The binding site on this DUF6881 domain-containing protein from Alphaproteobacteria posed a problem of mixed chemistry. Aromatic and aliphatic side chains lay among acidic and basic ones, across strands, loops and a helix. Covering such a surface displaces water from polar and nonpolar groups alike, and a binder has to accommodate both.

Target sequence: MPSLKLPTYFGLPWPEPDLPPGEPEWMYYEIDVSRDAVCRSIEVFPDGRIERNSIEIEERGGRDCPSLIDVALKDGFEGTEPREMSRADFEKLWLNGVDTPFWNVG

The starting binder was a 121-residue nanobody (VHH): EVQLVESGGGTVQPGGSLRLSCEVSGTISSHAIMGWDRQAPGKQRELVATISGGGTAFYADSVKGRFAISRDKDKNTVYLEMNNLKPEDTAVYYCDVLNGLGDYGGTESSWGQGTQVTVSS

The two are predicted to dock like this:
Amino acid sequence: MPSLKLPTYFGLPWPEPDLPPGEPEWMYYEIDVSRDAVCRSIEVFPDGRIERNSIEIEERGGRDCPSLIDVALKDGFEGTEPREMSRADFEKLWLNGVDTPFWNVG
Amino acid sequence: EVQLVESGGGTVQPGGSLRLSCEVSGTISSHAIMGWDRQAPGKQRELVATISGGGTAFYADSVKGRFAISRDKDKNTVYLEMNNLKPEDTAVYYCDVLNGLGDYGGTESSWGQGTQVTVSS
């Protein structure tokens, strides 16, 4: 059976040449293939601001969160060119991020 | 390519102070995260402090209140002021940079050769 090709830790740039106001330049993900889930996410913005989310952070809002995305990993990242990164680099970004759950309209 | 050169390590008595410097050559993003890790013999490498391009700092609990990280805005230089040093601070200290946050095609990290800090009576 072919394995999913996504690295456990990877980044993607904003997919379009023109970045809309308020959108991140880079998005970073921690995935768990066995759960078919995005477990943590990080967004880096043009001004250097770093926002982060996780299943744990989402569940603080009182909802079950099986994944940070609504679709299977295959469907969510189809057609992308993931750029693998080390766990250590992911953790460094994570530590510098501000918790920004979807339920926080803020 | 990015090259990092740490300096300022040495041997001090408990309660002493040291200031580490790290000069980074090459091109880094204005948004790069710079920082310091350390590794004592037989132990895992641990994060000590980071500083973002915007000047926001993070510290490990073990050094909070005793260490201060800073960055020279005009140069690619990061500093770690270490005060009230304890024997458990003995380690090789590594400067690091996480380059490419929004520039140069993704994340890219680099580490220096390290500088020895020894705290003993």

All structures and effects on binding were computed predictions, and none was measured. Residues are numbered sequentially along each chain, not by an antibody scheme, and CDR1 to CDR3 are the nanobody's binding loops. Each candidate was made from, and compared with, the best design so far, called the parent sequence. The starting design had no reliably predicted position on the target.

## Candidate 1: Asp96Lys+Thr107Asn

Asp96Lys+Thr107Asn, both in CDR3, appeared in the prediction to impair binding. The pair reversed a charge and exchanged a branched hydroxyl side chain for an amide. Neither design could be placed confidently on the target, so contacts could not explain the loss. The parent sequence stayed.

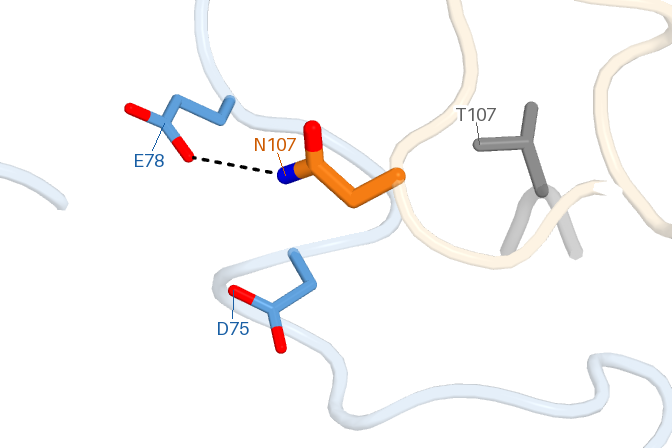
Thr107Asn near target Asp75 and Glu78, with the old binder laid onto the new pose, the old side chain gray, the new one orange and target residues blue. These views use one predicted model apiece and draw its polar contacts as dashes; the description keeps to bonds found in a majority of the models.

## Candidate 2: Ile33Asp+Gly105Trp

The Ile33Asp+Gly105Trp variant's affinity was estimated to be lower than that of the parent sequence. CDR1 traded a hydrophobic side chain for an acid, while a flexible CDR3 glycine became a bulky aromatic residue. The binding mode remained uncertain, and the pair was dropped without either mutation being identified as the cause.

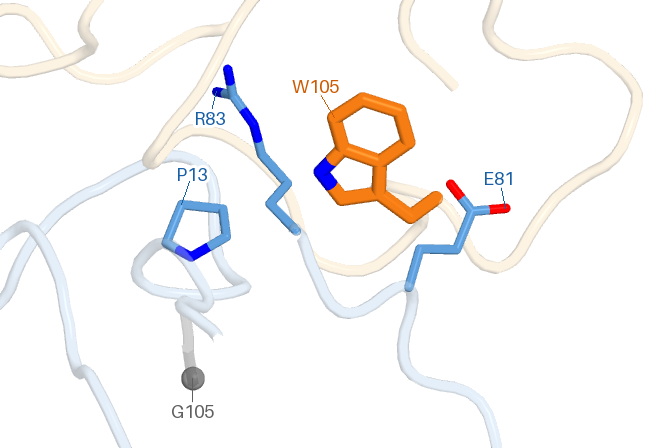
Gly105Trp with target Pro13, Glu81 and Arg83, the old binder overlaid on the new pose.

## Candidate 3: Ile33Lys+Leu98Tyr

For the Ile33Lys+Leu98Tyr variant, the predicted strength of binding shrank. Aliphatic side chains gave way to a positive charge in CDR1 and a phenol ring in CDR3. Losing them may have mattered, but there was no dependable structure against which to check that idea. Neither mutation was kept.

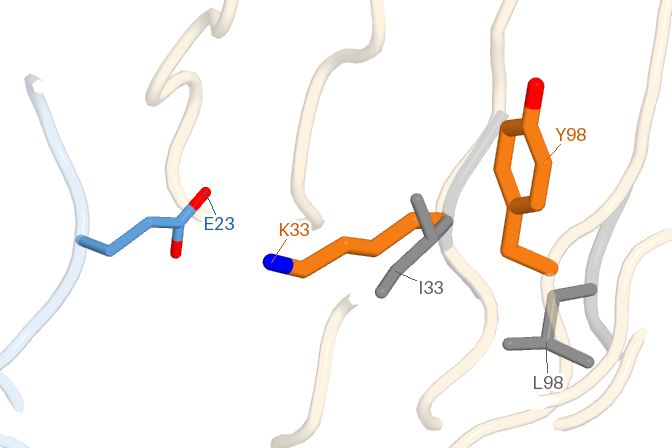
Ile33Lys+Leu98Tyr with target Glu23, the old binder overlaid on the new pose.

## Candidate 4: Asp96Lys+Leu101Met

My reading of the prediction was that Asp96Lys+Leu101Met, in CDR3, weakened binding. The charge reversal came this time with a more flexible hydrophobic residue. Its presence in two unfavorable pairs cast suspicion on Asp96Lys, but it was not isolated and the contacts were again unresolved. The starting design remained the parent sequence.

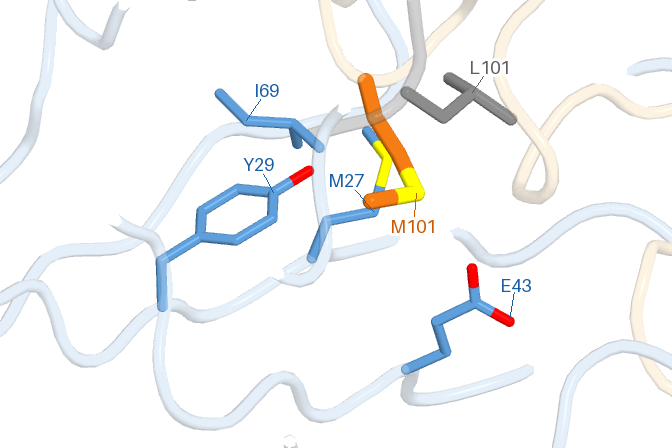
Leu101Met with target Met27, Tyr29, Glu43 and Ile69, the old binder overlaid on the new pose.

## Candidate 5: Gly102Glu+Tyr104Asp

The binder was modified through Gly102Glu+Tyr104Asp, and its predicted affinity rose. With these acids in CDR3, it took up a well-defined position for the first time. Binder Asp104 lay against target Arg83 and formed a salt bridge with it, whereas binder Glu102 only grazed target Trp26. The charge pair plausibly helped to locate the loop, although the contributions of the mutations could not be separated. Both entered the parent sequence.

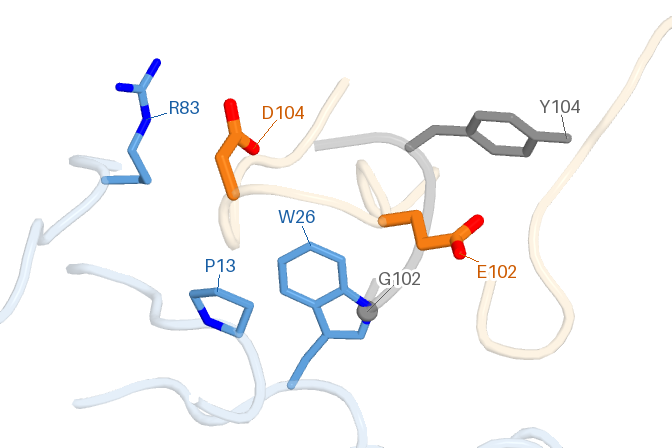
Gly102Glu+Tyr104Asp with target Pro13, Trp26 and Arg83, the old binder overlaid on the new pose.

## Candidate 6: Ile33Thr

In our computational screen, Ile33Thr in CDR1 was predicted to weaken binding. The isoleucine had rested against Lys92, Leu93 and Asn96 on the target's helix, and with threonine the binder could no longer be placed reliably. Threonine is similarly branched but smaller and more polar, which suggested that this patch favored a nonpolar partner. Isoleucine was retained.

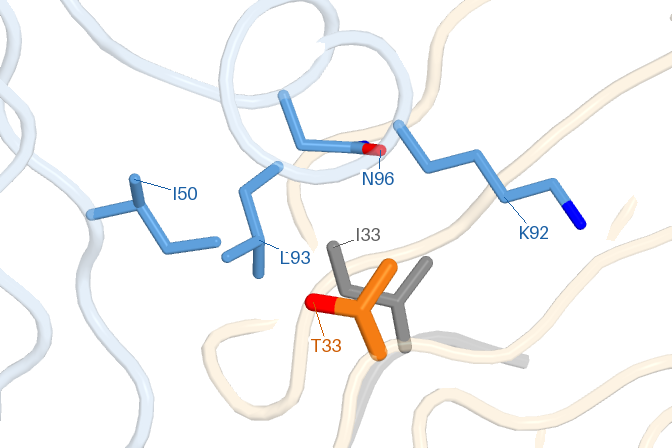
Ile33Thr with target Ile50, Lys92, Leu93 and Asn96.

## Candidate 7: Leu101Gln

Leu101Gln in CDR3 appeared to have no effect on predicted binding. Leucine had only brushed target Trp26, while glutamine made a hydrogen bond to target Arg83. There was little packing to lose, and the new bond may have been worth no more than the bonds to water that it replaced. The mutation was not adopted.

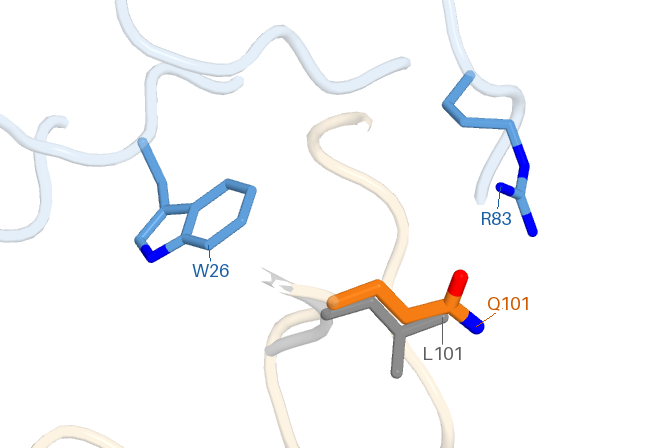
Leu101Gln with target Trp26 and Arg83.

## Candidate 8: Asp103Ile

The Asp103Ile variant's affinity was estimated to be below that of the parent sequence. This CDR3 aspartate had made only marginal contact with target Pro13 and Trp26, yet replacing it left the whole binding mode uncertain. Those contacts did not explain the result, though the acid may have supported the loop's shape. Aspartate stayed.

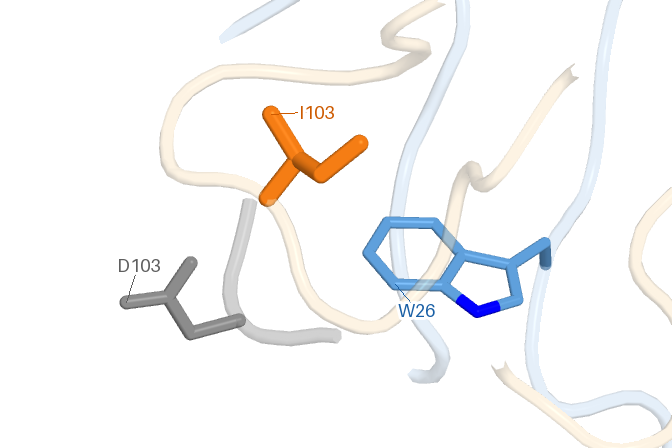
Asp103Ile with target Trp26, the variant overlaid on the earlier design's pose.

## Candidate 9: Gly100Ile

For the Gly100Ile variant, the computed strength of binding grew. Glycine at this CDR3 position had made no consistent contact, whereas isoleucine packed against Trp26 and Val44 on the target's strands. Covering this nonpolar surface was the likely source of the gain.

CDR1 adjusted too. Binder His31 gave up its packing with target Trp26, settled against target Pro46 and formed hydrogen bonds to the target backbone at Phe45 and Pro46. Gly100Ile joined the parent sequence.

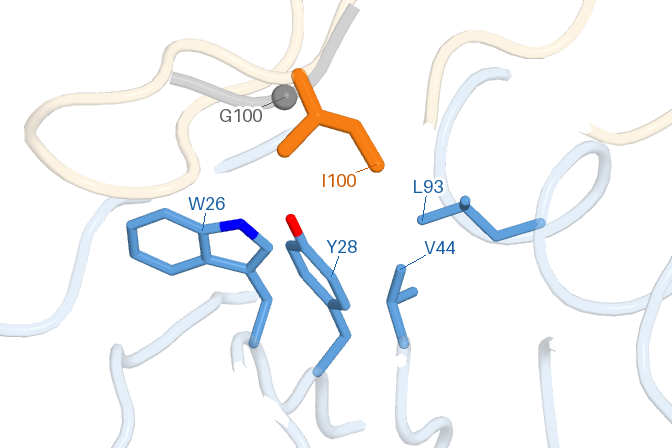
Gly100Ile with target Trp26, Tyr28, Val44 and Leu93.

## Candidate 10: Ser109Phe

I took the prediction to mean that Ser109Phe in CDR3 left binding unchanged. Serine's hydrogen bond to target Asp89 was replaced by packing of the ring against target Lys92. Elsewhere, binder Thr50 lost its packing with that lysine, as did binder Thr107 with target Met85. Gains and losses seemed to cancel, and serine was kept.

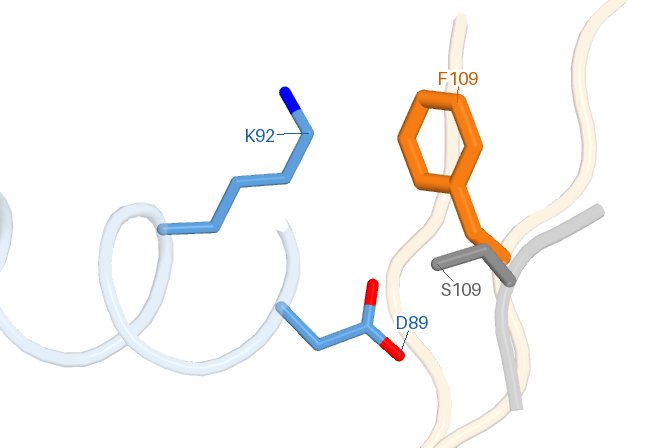
Ser109Phe with target Asp89 and Lys92.

## Candidate 11: Phe58Trp

With Phe58Trp in CDR2, the binder's predicted affinity held steady. Either ring leaned on target Leu95, so the larger one found no new partner. Binder Ile33 and Thr50 stopped packing against target Lys92, while binder Glu102 no longer sat close to the like charge of target Glu25. These shifts may have offset each other. The parent sequence was unchanged.

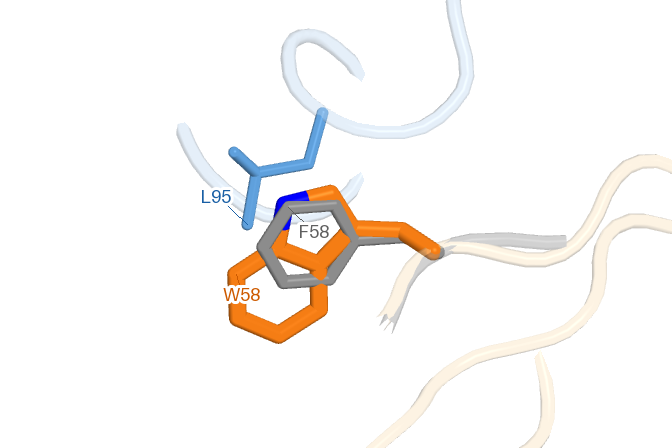
Phe58Trp with target Leu95.

## Candidate 12: Phe58Asn

Phe58Asn was predicted in the screen to leave binding unchanged. In place of the ring's packing against target Leu95, asparagine hydrogen-bonded to that residue's backbone and to target Asn96. Binder Thr50 again lost its packing with target Lys92. This CDR2 position apparently accepted polar and aromatic contacts about equally, and phenylalanine remained.

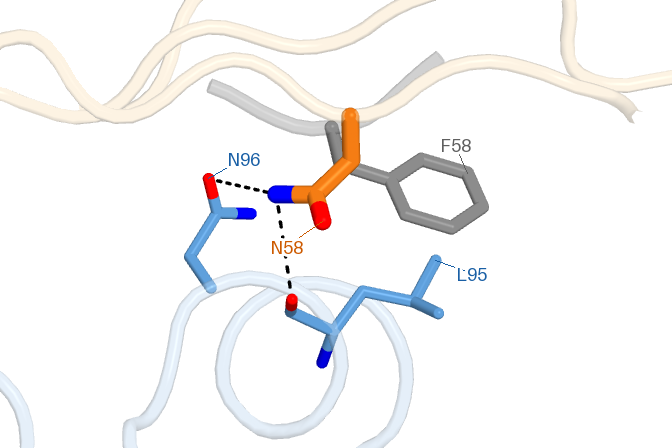
Phe58Asn with target Leu95 and Asn96.

## Candidate 13: Gly54Asp+Ile100Leu

Gly54Asp+Ile100Leu appeared to make no difference to modelled binding. In CDR2, glycine's backbone hydrogen bond with target Gly48 gave way to aspartate packing against target Gly48 and Arg49. In CDR3, leucine kept the contact with target Val44 but exchanged target Trp26 for Leu93.

Binder His31, Glu102 and the Leu101 backbone engaged target Trp26 instead. His31 lost its contacts with target Val44 and Phe45, and binder Gly105 lost its backbone hydrogen bond to target Tyr28. The interface seemed able to rearrange without net cost, although one mutation could have masked the other. Neither was carried forward.

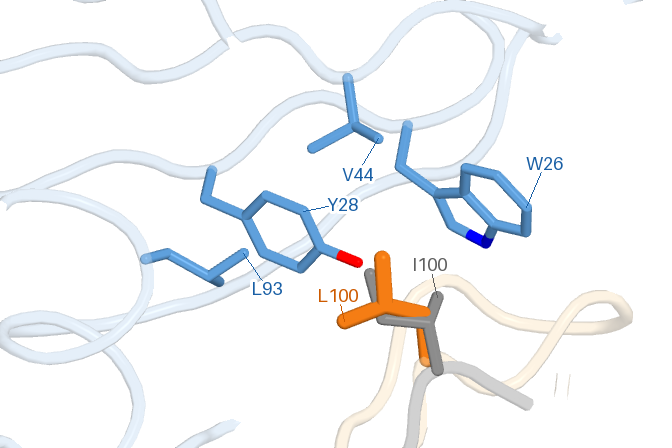
Ile100Leu with target Trp26, Tyr28, Val44 and Leu93.

## Candidate 14: Gly53Tyr+Ile100Met

The Gly53Tyr+Ile100Met variant's affinity was estimated to be lower than the parent sequence's. The CDR2 tyrosine, like the glycine before it, only skimmed target Asp47 and Gly48. Methionine in CDR3 kept the packing with target Trp26 and Val44 and also reached Leu93. Other binder residues gained contacts with target Trp26 and Arg83, though the bond from binder Gly105 to target Tyr28 disappeared.

That bond had also been lost in the previous candidate without a net penalty, so the contacts gave no clear explanation. Strain from replacing glycine and the cost of ordering a flexible methionine were both possible. The pair was discarded.

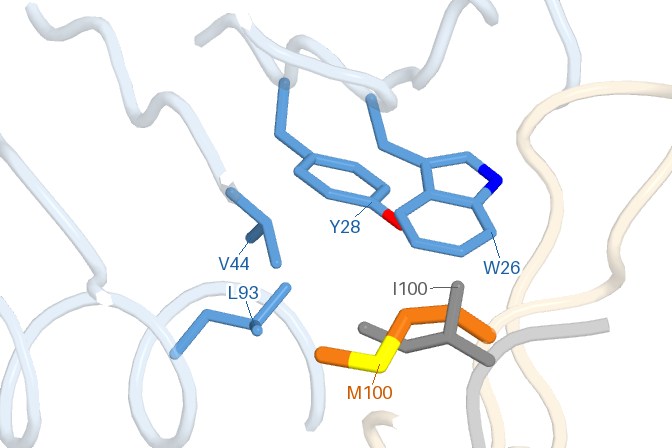
Ile100Met with target Trp26, Tyr28, Val44 and Leu93.

## Candidate 15: Thr56Val

For the Thr56Val variant, the predicted strength of binding persisted. Both side chains at this CDR2 position scarcely reached target Asn96, so swapping a hydroxyl for a methyl group probably mattered little. Binder Glu102 was no longer close to target Glu25, with no evident benefit. Threonine stayed.

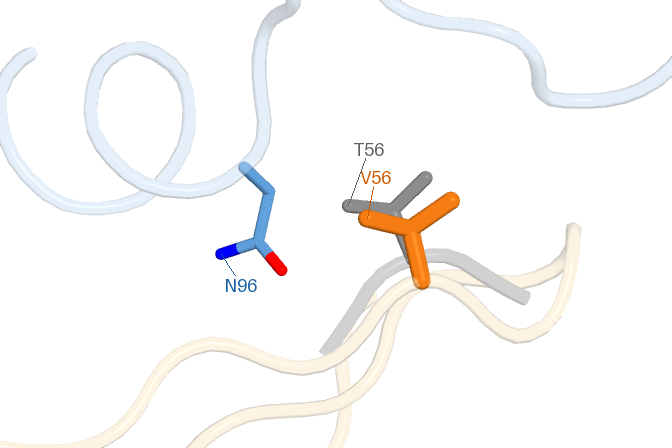
Thr56Val with target Asn96.

## Candidate 16: His31Leu

My reading of the computed result was that His31Leu in CDR1 strengthened binding. Histidine had packed against target Val44 and Pro46 while hydrogen-bonding to target Glu25 and the backbone of Phe45 and Pro46. Leucine kept the packing and gave up those bonds. In CDR3, binder Asp104 gained packing against target Arg83, and the close approach of binder Glu102 to target Glu25 disappeared.

Histidine's hydrogen bonds may not have repaid the cost of taking its polar ring out of water, whereas leucine could cover the same nonpolar patch more cheaply. His31Leu became part of the parent sequence.

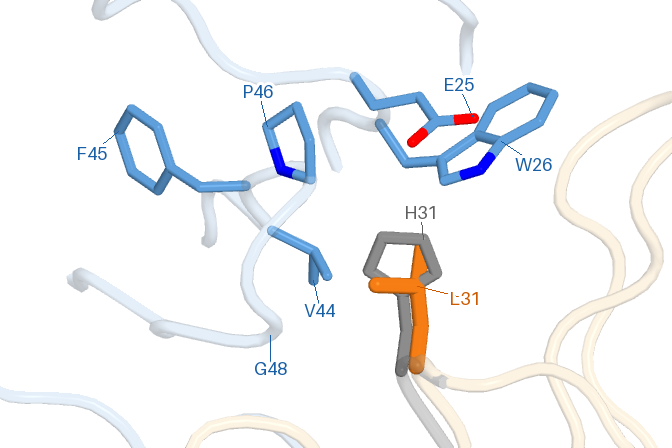
His31Leu with target Glu25, Trp26, Val44, Phe45, Pro46 and Gly48.

## Candidate 17: Ser30Arg

CDR1 was modified through Ser30Arg, and the expected affinity held steady. Serine had lacked a lasting partner, while arginine formed a salt bridge with target Glu25 and a hydrogen bond to the backbone of target Pro46. Immobilizing and partly dehydrating a long charged side chain may have consumed the gain. The mutation was set aside.

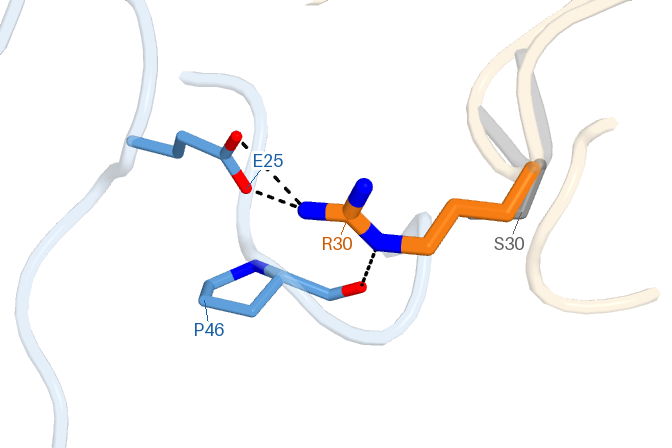
Ser30Arg with target Glu25 and Pro46.

## Candidate 18: Ile33Val

In our screen, Ile33Val in CDR1 was predicted to leave binding as it was. Isoleucine had contacted target Ile50, Lys92, Leu93 and Asn96, of which valine retained only Lys92. Binder Ser52 seemed to compensate, packing against target Ile50 and bonding through its backbone to target Asn96.

Threonine, which is almost the same shape as valine, had been unfavorable in an earlier parent sequence. The contrast suggested that nonpolar character mattered more here than size. Isoleucine was kept.

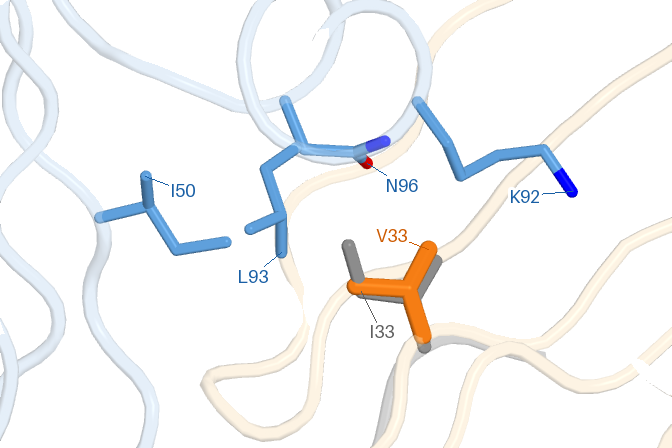
Ile33Val with target Ile50, Lys92, Leu93 and Asn96.

## Candidate 19: Asp96Ser

Asp96Ser in CDR3 appeared to have no effect on computed binding. Aspartate had formed a salt bridge with target Lys92, which serine hardly reached, and binder Ile100 also lost its packing against target Val44. The bridge therefore seemed to contribute little overall, perhaps because water competed well for both charges. The parent sequence retained aspartate.

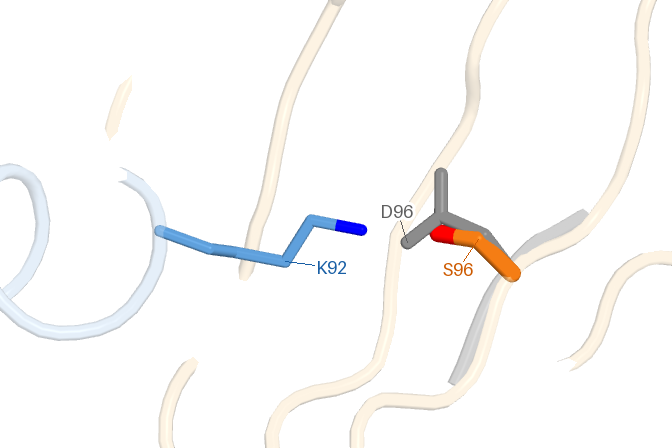
Asp96Ser with target Lys92.

## The resulting design

The best design came from candidate 16 and carried His31Leu+Gly100Ile+Gly102Glu+Tyr104Asp. It was predicted to bind far better than the starting nanobody, through a confidently modelled interface.

Final sequence: EVQLVESGGGTVQPGGSLRLSCEVSGTISSLAIMGWDRQAPGKQRELVATISGGGTAFYADSVKGRFAISRDKDKNTVYLEMNNLKPEDTAVYYCDVLNILEDDGGTESSWGQGTQVTVSS

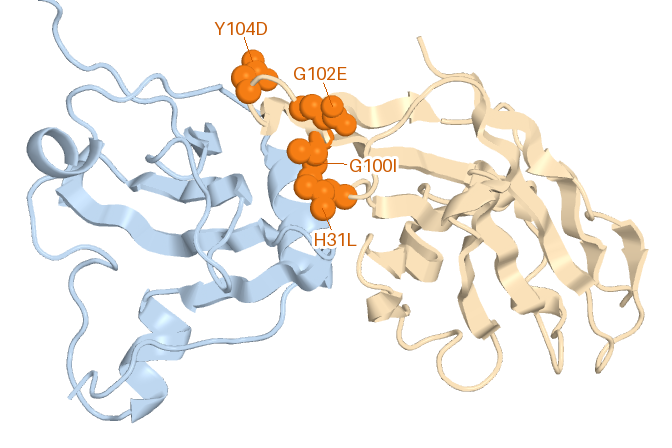
The whole final complex, with the target pale blue, the binder pale orange and the side chains that differ from the start shown as orange spheres.

## What the target favored

The predictions favored aliphatic side chains over the target's nonpolar patches. Binder Leu31 covered target Val44 and Pro46, and binder Ile100 covered target Trp26 and Val44, each improving predicted binding as a single mutation. Binder position 33, facing target Ile50 and the helix, suited isoleucine or valine. Binder Leu98 also lay against that helix, but was never varied alone.

An acid at binder position 104, paired with target Arg83, was favored too, although it arrived together with binder Glu102. Further hydrogen bonds ran from the backbones of binder Gly54 and Gly105 to target Gly48 and Tyr28 respectively, from binder Thr50 to target Asn96, and from binder Thr107 and Ser109 to target Asp89. Binder positions 30, 56, 58, 96, 101 and 109 tolerated the single substitutions tried, and adding or removing a salt bridge among them left predicted binding about the same.

The predictions argued against polar residues at binder position 33 and isoleucine in place of binder Asp103. The pairs containing Asp96Lys, along with Gly53Tyr+Ile100Met, were also ones to avoid. Overall, they favored keeping binder positions 31, 33 and 100 aliphatic while preserving the acidic stretch from 102 to 104.